# Substitutions in an antibody Fv against a Bacillaceae protein-glutamate methylesterase

Target sequence: MKINKKIICIGTSTGGPRALQTVLTQLPENLPAPIVIVQHMPPTFTKSLANRLDAICEIAVKEAEDGEELQNGVAYIAPGGKHLKVVEAGLRLVANITEEPTVNGHRPSVDVLFHSASLLDPYDKIAVIMTGMGADGAAGLIEMKQRGETHAIAEAEASCIVFGMPRAAVNTGMVDTIVELDQIASHILKYIG

Starting Fv, numbered sequentially along each chain: VH: EVQLVESGGGLVQPDGSLRLSCAVSGYSISGGYEWNWIRQAPGKGLEWVASVFLADVTEYNPSVKGRITISRDDSKNTFYLQMNSLRAEDTAVYYCARNFFDGGRRAADVWGQGTLVTVSS VL: DIQLTQSPSSLSASVGDRVTITCRASQSVSTSRKTELNWYQQKPGKAPKLLIYAASILHSGVPSRFSGSGSGTDFTLTISSLQPEDFATYYCQQLRRLPPTFGQGTKVEIK

Here is the predicted structure of the unmutated complex.
Amino acid sequence: MKINKKIICIGTSTGGPRALQTVLTQLPENLPAPIVIVQHMPPTFTKSLANRLDAICEIAVKEAEDGEELQNGVAYIAPGGKHLKVVEAGLRLVANITEEPTVNGHRPSVDVLFHSASLLDPYDKIAVIMTGMGADGAAGLIEMKQRGETHAIAEAEASCIVFGMPRAAVNTGMVDTIVELDQIASHILKYIG
Amino acid sequence: EVQLVESGGGLVQPDGSLRLSCAVSGYSISGGYEWNWIRQAPGKGLEWVASVFLADVTEYNPSVKGRITISRDDSKNTFYLQMNSLRAEDTAVYYCARNFFDGGRRAADVWGQGTLVTVSS
Amino acid sequence: DIQLTQSPSSLSASVGDRVTITCRASQSVSTSRKTELNWYQQKPGKAPKLLIYAASILHSGVPSRFSGSGSGTDFTLTISSLQPEDFATYYCQQLRRLPPTFGQGTKVEIK
């Protein structure tokens, strides 16, 4: 019996800090996957966001550091002003922080994160897109669905502060589950096993 | 260097309203700390009232939810407590306080001097 | 809500005494990673002052005669040799669950 490694990838923008709080506080300490997060946010704020979420969640939350191995039960927030990628280094899954140009007008970009996650094999992936303006994450979601096993969740319009990024994700035809914010954590847990 | 100064306290009638201000100096309120109101009724212990993190992540004690709003104005380096439908049990000294972070650990490391709110019939 | 119960509610002590104050939580305030229990000192007419955070970490500038210990539901603040300036009320606080709550306080008075 083989159990694939698991990873949860989350993209947010306008309204994202509240949305992340709602989702992450419902996740158990022993979550059997790392979480990687892009919140469109300037450099001076992502450390504070991570610290606040770490204080209120059962899982650990930190700003991602270049070269660190990702751990189950830990959420990694892309540092503002830089991109977060996930890469395999031997048997380790590692955060890669880069200063490449903006994508979709953003650094960090959800598409950069999702593209890197699409290259992981054999992983069971959960992709989550919540409230935010624009369409960042839609292209990366297509890649994740086409390259491997991905369960895609979008926040429903009724709970979004801005129904932009979730709308763009839904319009790709690649989203499996559309639910309101307060139900996203339970759906993550359902598919993570 | 970092100082918090409350203002706006005073005597108010039942069902009245009052707006408290906490002026922050020596540090920018937009810098990512958690900003709180904590009150203490005369001769009683401490009770947390509300907090704000970033511009719009707010939390309230259930005992005051629906009557009290915390807000902030980064251009004035000030955060506020709007109190409505005031009752005798709201009589207290109101402190503003800043929570710092040490990783995921947090505590109120800077407090104002307090402002007295008295709700009298 | 997590209730914090301090013992004793008050005590009388002399300068030089060892003083121990306990705080018991109705639910655990610890995880495998952290403990969210703080201690504050409050003198009459003054705002509270942070002494100890995360159960045992001494805040900058606080004298080393103050110490904290404990985990889960049971916590202790110790003053190893009571000084004249330590006569005050002491509060524990938890930040593990909303709403954050305080203990009822322990008043330390001169004998």
């Amino acid at each position: 019996m083989k159990i694939n490694k698991k990873i949860i990838c989350i993209g947010t923008s306008t309204g994202g800090p509240r949305a992340l709080q709602t989702v992450l506080t419902q996740l158990p300490e022993n979550l059997p996957a790392p979480i990687v997060i892009v919140q469109h946010m300037p450099p001076t704020f992502t450390k504070s966001l991570a610290n606040r979420l770490d204080a209120i969640c059962e899982i650990a939350v930190k700003e991602a550091e270049d070269g660190e191995e990702l751990q189950n039960g830990v959420a990694y927030i892309a540092p503002g002003g830089k991109h977060l990628k996930v890469v395999e280094a031997g048997l380790r899954l590692v955060a890669n922080i880069t200063e490449e140009p903006t994508v979709n007008g953003h650094r960090p970009s959800v598409d950069v994160l999702f593209h890197s996650a699409s290259l992981l094999d054999p992983y069971d992936k959960i992709a989550v897109i919540m409230t935010g303006m624009g369409a960042d994450g839609a292209a990366g979601l297509i890649e994740m669905k086409q390259r491997g096993e991905t369960h895609a969740i979008a926040e429903a319009e009724a709970s979004c502060i801005v129904f932009g990024m979730p709308r763009a994700a839904v319009n790709t035809g690649m989203v499996d589950t559309i639910v309101e914010l307060d139900q996203i954590a339970s759906h993550i847990l359902k598919y993570i096993g | 260097e970092v100082q918090l100064v409350e203002s706006g306290g005073g005597l108010v009638q039942p069902d009245g309203s009052l707006r408290l201000s906490c002026a922050v100096s020596g540090y920018s309120i937009s810098g990512g700390y958690e900003w709180n109101w904590i009150r203490q009724a005369p001769g009683k212990g401490l009770e947390w009232v509300a907090s704000v993190f970033l511009a719009d992540v707010t939390e309230y004690n259930p005992s005051v939810k629906g009557r009290i709003t915390i807000s902030r104005d980064d251009s004035k380096n000030t955060f506020y407590l709007q109190m409505n439908s005031l009752r005798a049990e709201d009589t207290a000294v109101y402190y503003c306080a800043r929570n710092f972070f040490d990783g995921g650990r947090r505590a109120a490391d800077v407090w104002g001097q307090g402002t007295l709110v008295t709700v009298s019939s | 809500d997590i209730q914090l119960t301090q013992s004793p509610s008050s005590l009388s002590a002399s300068v030089g005494d060892r003083v121990t104050i306990t705080c018991r939580a109705s639910q655990s305030v610890s995880t495998s990673r952290k403990t969210e229990l703080n201690w504050y000192q409050q003198k009459p007419g003054k705002a509270p002052k942070l002494l100890i955070y995360a159960a045992s970490i001494l805040h900058s500038g606080v004298p080393s005669r103050f110490s904290g210990s404990g985990s889960g539901t049971d916590f202790t603040l110790t003053i190893s040799s009571l000084q004249p300036e330590d006569f005050a009320t002491y509060y524990c606080q938890q930040l593990r669950r909303l709403p954050p709550t305080f203990g009822q306080g322990t008043k330390v008075e001169i004998k």

All structures and binding outcomes here are computer predictions, not measurements.

## Round 1: heavy Gly32His and Glu59Arg

Heavy Gly32 grazes target Ser48, while heavy Glu59 forms a salt bridge with target Arg18 and a hydrogen bond with Gln21. All told, the variant is predicted to bind far more weakly than the starting design, which remains the parent sequence. No reliable pose emerges. Placing arginine opposite Arg18 plausibly turns attraction into repulsion, though His32 may contribute.

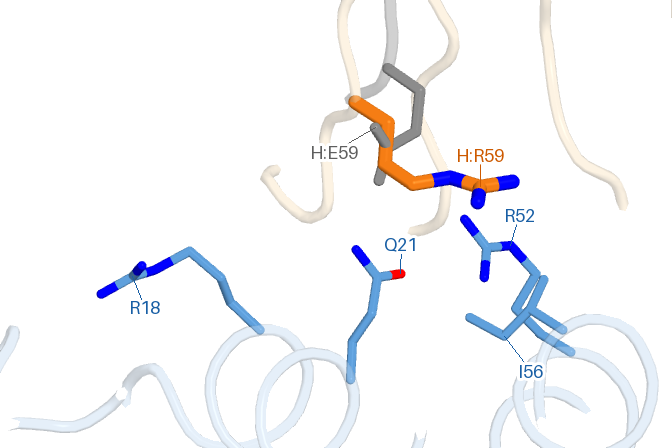
Heavy Glu59Arg near target Arg18, Gln21 and Arg52, with the old side chain gray, the new one orange and target residues blue. Dashes in these pictures mark polar contacts in a single prediction; the text counts only contacts that most of the models share.

## Round 2: heavy Phe101Trp

Heavy Phe101, in CDR-H3, rests against target helix residues Asn51, Arg52 and Ala55. For the Phe101Trp variant, the modelled interface binds far worse, and the substitution is dropped. The complex has no dependable arrangement, suggesting that the larger ring does not fit.

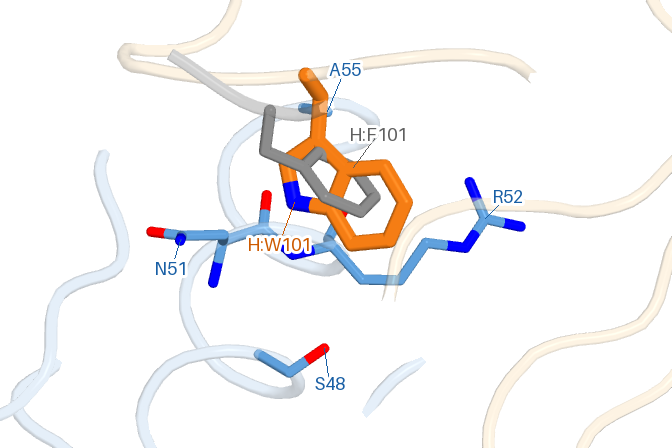
Heavy Phe101Trp beside target Asn51, Arg52 and Ala55.

## Round 3: heavy Gly31Ile and Phe101Gly, light Arg96Gly

Heavy Gly31 skims target Ser48, heavy Phe101 covers the helix, and light Arg96 pairs with target Glu58. Given these substitutions, predicted binding drops steeply, so the parent sequence stands. The pose is unresolved. Removing both a ring and a salt bridge is probably costly, but the effects cannot be separated.

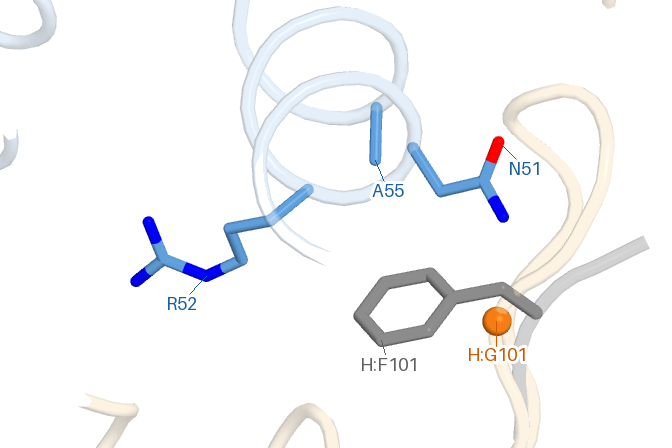
Heavy Phe101Gly, laid onto the earlier pose, with target Asn51, Arg52 and Ala55.

## Round 4: heavy Ser30Ile and Phe53Tyr

Heavy Ser30 brushes target Phe45, and heavy Phe53 lies against target Ser48, Leu49 and Arg52. Taken together, the substitutions appear binding-neutral in the model and are not kept. Ile30 meets Phe45, Tyr53 adds hydrogen bonds to Ser48 and the Leu49 backbone, and heavy Val57 reaches target Arg18. Loss of the salt bridge between heavy Glu59 and Arg18 may cancel these gains.

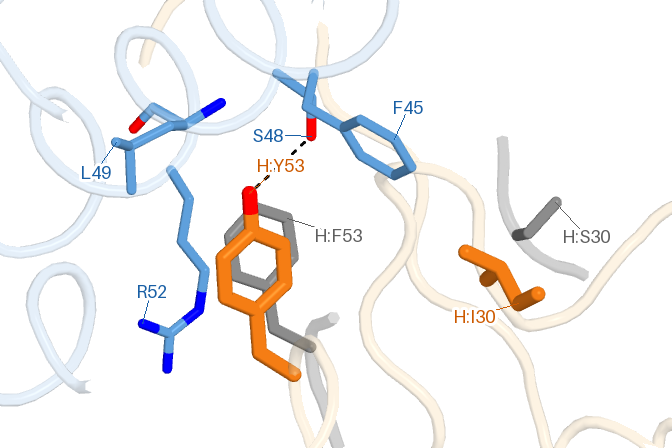
Heavy Phe53Tyr and Ser30Ile with target Phe45, Ser48, Leu49 and Arg52.

## Round 5: heavy Val57Asn and Phe101Met

Heavy Val57 sits loosely by target Pro17, Arg18, Gln21 and Arg52, while heavy Phe101 spans Asn51, Arg52 and Ala55. All told, the variant is expected to bind more weakly and is set aside. Asn57 contacts Arg18 and hydrogen-bonds to Gln21, but Met101 retains only Arg52, and heavy Gly104 loses its backbone bond to target Asp54. A flexible chain may cover this helix less well than a flat ring.

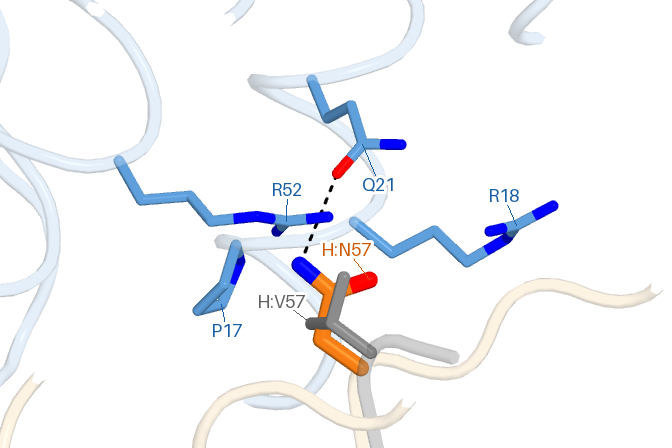
Heavy Val57Asn near target Pro17, Arg18, Gln21 and Arg52.

## Round 6: heavy Phe101Tyr

This substitution adds a hydroxyl to the ring lying over target Asn51, Arg52 and Ala55. For the Phe101Tyr variant, the predicted interface binds worse, leaving the parent sequence unchanged. Tyr101 touches the same residues, so the contacts do not explain the decline.

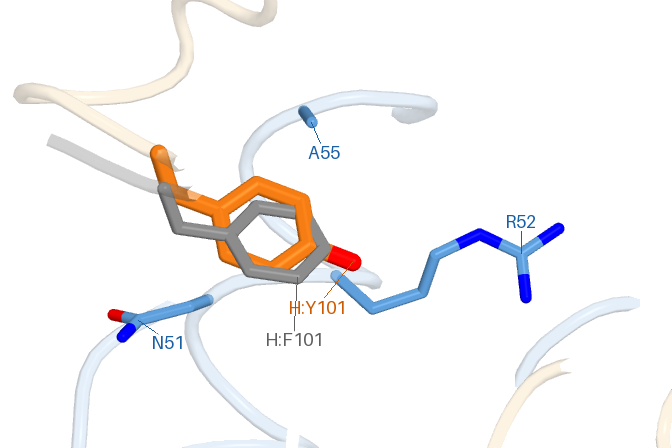
Heavy Phe101Tyr against target Asn51, Arg52 and Ala55.

## Round 7: light Arg33Asp

Light Arg33, in CDR-L1, forms a salt bridge with target Asp54, hydrogen-bonds to the Ile59 backbone and leans on Ala60. Given Arg33Asp, computed binding drops, and arginine stays. Asp33 makes no lasting contact, probably being too short and unsuitably charged. Light Lys34 takes over the Asp54 bridge but releases target Ala55.

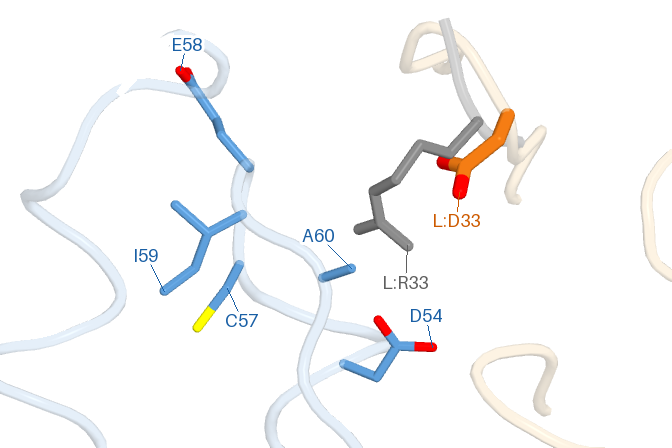
Light Arg33Asp with target Asp54, Ile59 and Ala60.

## Round 8: heavy Arg106Gln and Ala107Gly

Heavy Arg106 touches target Ala55 but brings its positive charge close to target Arg52; heavy Ala107 has no stable contact. Taken as a pair, the substitutions appear to favor predicted binding, and the variant becomes the parent sequence. Gln106 stays against Ala55 and hydrogen-bonds to its backbone, while light Lys34 gains a bond to the target Cys57 backbone. Relief of charge repulsion is a likely reason, although Gly107 could act through loop flexibility without touching the target.

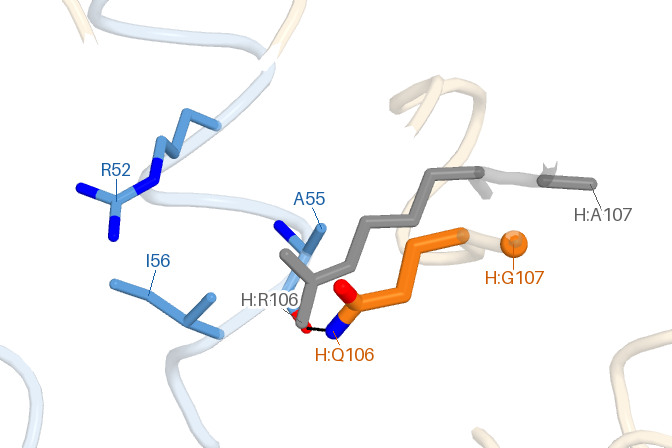
Heavy Arg106Gln and Ala107Gly near target Arg52, Ala55 and Ile56.

## Round 9: heavy Glu59Asp, Gly103Lys and Arg105Lys

Heavy Glu59 engages target Arg18 and Gln21, while heavy Gly103 and Arg105 only skim target Asp54 and Ala55, respectively. All told, the variant is predicted to bind more strongly, and all three substitutions carry forward. Asp59 keeps its partners and adds a salt bridge to target Arg52; both lysines remain peripheral. The shorter acid may sit better between the arginines, though its effect is not isolated.

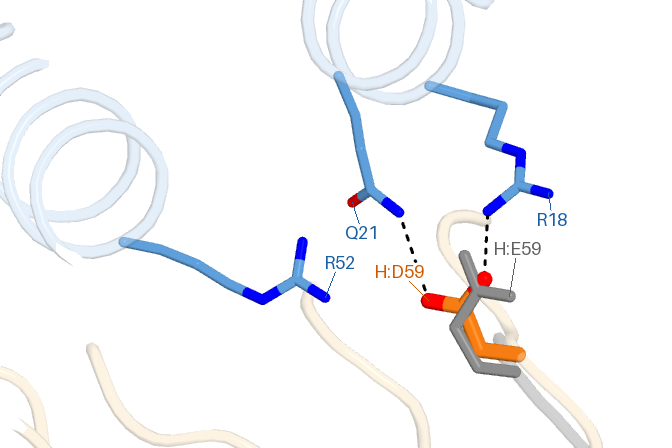
Heavy Glu59Asp with target Arg18, Gln21 and Arg52.

## Round 10: heavy Gln106Lys

Heavy Gln106 rests on target Ala55. For the Gln106Lys variant, the modelled interface binds far worse, so glutamine stays. Lys106 makes only glancing contact with target Ala55 and Ile56. Together with round 8, this suggests that positive charge is unwelcome here, near Arg52.

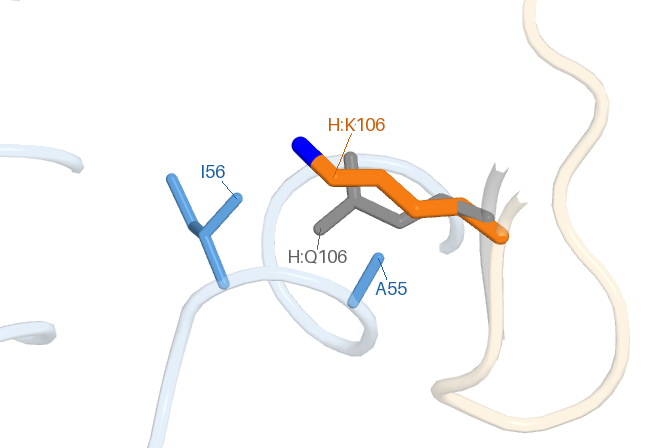
Heavy Gln106Lys beside target Ala55 and Ile56.

## Round 11: heavy Phe53His and Phe101Trp

Heavy Phe53 and Phe101 flank target Arg52, covering the helix from Ser48 to Ala55. Given both substitutions, expected binding drops sharply, and neither is kept. No trustworthy pose results. Trp101 alone did likewise in round 2, so little can be concluded about His53.

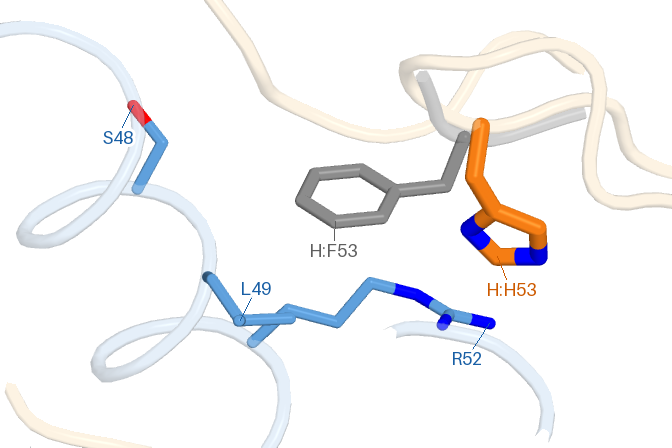
Heavy Phe53His, laid onto the earlier pose, with target Ser48, Leu49 and Arg52.

## Round 12: heavy Glu34Leu and light Arg96Tyr

Heavy Glu34 forms a salt bridge with target Arg52, as light Arg96 does with target Glu58. Taken together, the substitutions appear to strongly disfavor modelled binding and are discarded. Leu34 still touches Arg52 and Tyr96 hydrogen-bonds to Glu58, but these neutral contacts seem to be poor replacements for charge pairs. Heavy Gln106 also loses target Ala55.

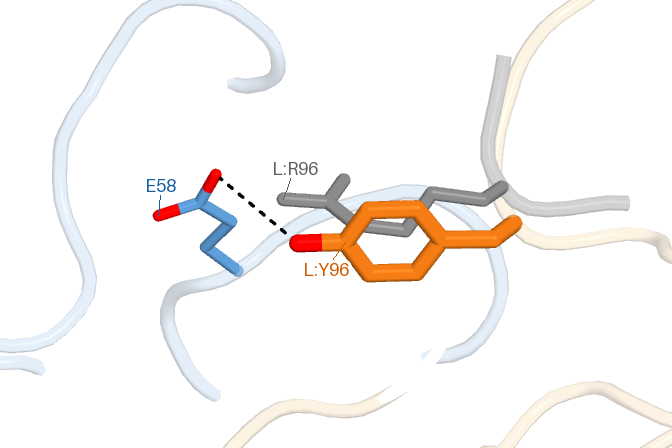
Light Arg96Tyr with target Glu58.

## Round 13: heavy Asp56Gly and Lys103Leu, light Thr31Asp

Heavy Asp56 has no persistent contact, heavy Lys103 grazes target Asp54, and light Thr31 brushes target Glu29 and Glu58. All told, the variant is predicted to bind far more weakly, and the parent sequence holds. Gly56 and Leu103 gain no contacts, and heavy Ala55 replaces heavy Leu54 against target Pro17. Asp31 puts negative charge beside Glu29, a plausible though unisolated cause.

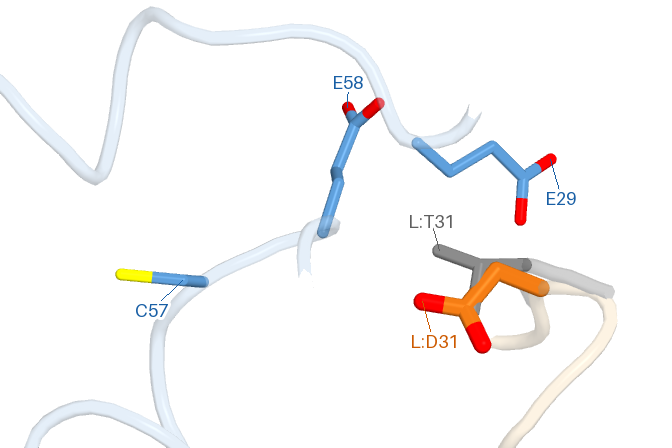
Light Thr31Asp near target Glu29, Cys57 and Glu58.

## Round 14: heavy Leu54Val and light Ser32Asn

Heavy Leu54 lies against target Pro17, and light Ser32 hydrogen-bonds to target Glu29. For this variant, the computed interface binds worse, so both substitutions are dropped. Asn32 preserves the hydrogen bonding and fits closer to Glu29, whereas Val54 loses Pro17. The shorter hydrophobic side chain is the likelier cause.

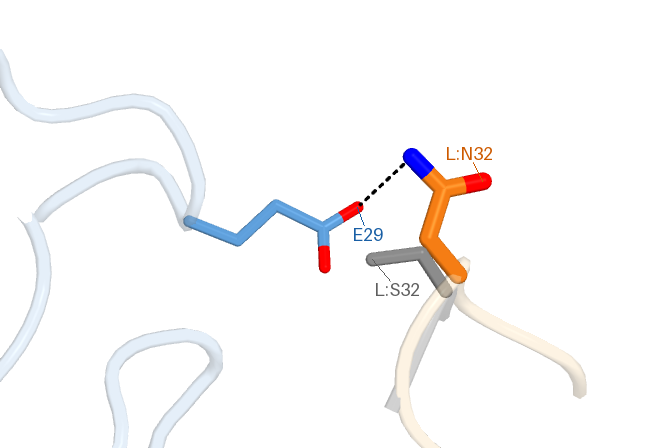
Light Ser32Asn with target Glu29.

## Round 15: heavy Glu34Trp, light Ser32Asn and Arg97Lys

Heavy Glu34 pairs with target Arg52, light Ser32 bonds to target Glu29, and light Arg97 now only skims target Glu58. Given these substitutions, predicted binding falls steeply, and none carries forward. The model finds no convincing pose. As in round 12, the acid facing Arg52 is gone, which may matter most.

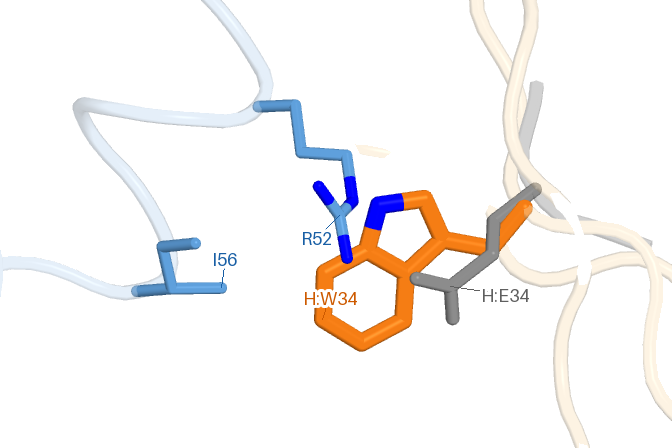
Heavy Glu34Trp, laid onto the earlier pose, near target Arg52 and Ile56.

## Round 16: light Glu36Asp

Light Glu36, in CDR-L1, makes marginal contact with target Ala55. Taken on its own, Glu36Asp appears to favor predicted binding and joins the parent sequence. Asp36 is just as marginal, so its contacts leave the gain unexplained.

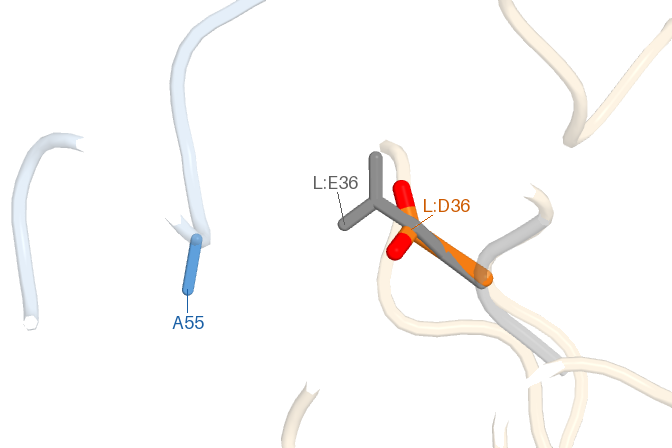
Light Glu36Asp near target Ala55.

## Round 17: heavy Phe53Tyr and light Thr31Tyr

Heavy Phe53 covers target Ser48, Leu49 and Arg52, and light Thr31 now rests against target Glu58. All told, the variant is expected to bind far more weakly and is not kept. Tyr53 adds hydrogen bonds to Ser48 and Leu49, and Tyr31 still meets Glu58, so the contacts offer no clear explanation. Round 4 tolerated Tyr53, which casts suspicion on the bulky Tyr31, though the background differs.

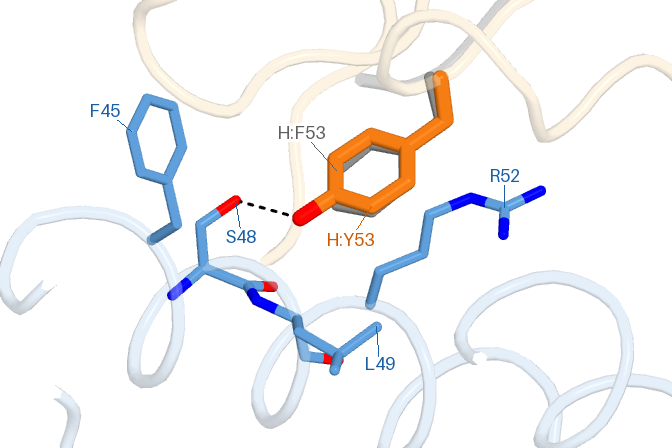
Heavy Phe53Tyr with target Phe45, Ser48, Leu49 and Arg52.

## The resulting design

The best design is the round 16 variant, carrying heavy Glu59Asp, Gly103Lys, Arg105Lys, Arg106Gln and Ala107Gly, plus light Glu36Asp. Its interface is confidently modelled, and it is predicted to bind far better than the starting Fv.

Final sequence: VH: EVQLVESGGGLVQPDGSLRLSCAVSGYSISGGYEWNWIRQAPGKGLEWVASVFLADVTDYNPSVKGRITISRDDSKNTFYLQMNSLRAEDTAVYYCARNFFDKGKQGADVWGQGTLVTVSS VL: DIQLTQSPSSLSASVGDRVTITCRASQSVSTSRKTDLNWYQQKPGKAPKLLIYAASILHSGVPSRFSGSGSGTDFTLTISSLQPEDFATYYCQQLRRLPPTFGQGTKVEIK

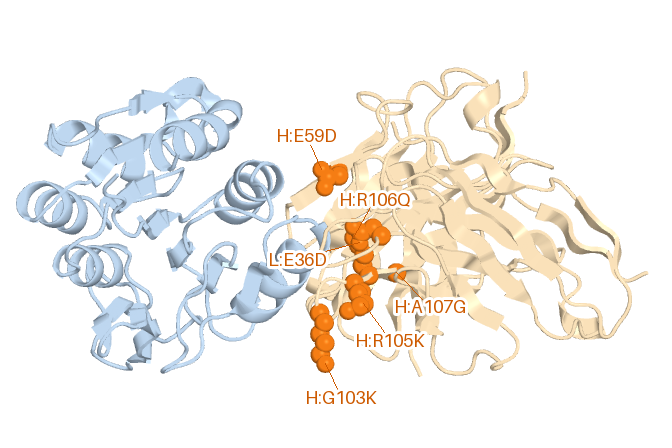
The final complex, target pale blue and binder pale orange, with side chains that differ from the start as orange spheres.

## What this target wants from a binder

The predictions favor complementary charges on either side of a snugly covered helix. Target Arg18 and Arg52 call for acids, supplied by heavy Glu34 and Asp59. Target Asp54 and Glu58 call for bases, with light Arg33, Lys34, Arg96 and Arg97 engaging these acids or the neighboring backbone.

On the helix, the predictions favor phenylalanine at heavy 101 over every replacement tried, alongside Phe53 and a neutral Gln106 against target Ala55. Heavy Leu54 suits target Pro17, and small, uncharged residues at light 31 and 32 suit the Glu29 and Glu58 edge.

They argue against enlarging heavy 101, placing positive charge at heavy 59 or 106, placing acid at light 31 or 33, and trading salt bridges for neutral contacts. The evidence is firmest at heavy 101 and 106 and light 33, where single substitutions isolate the effect.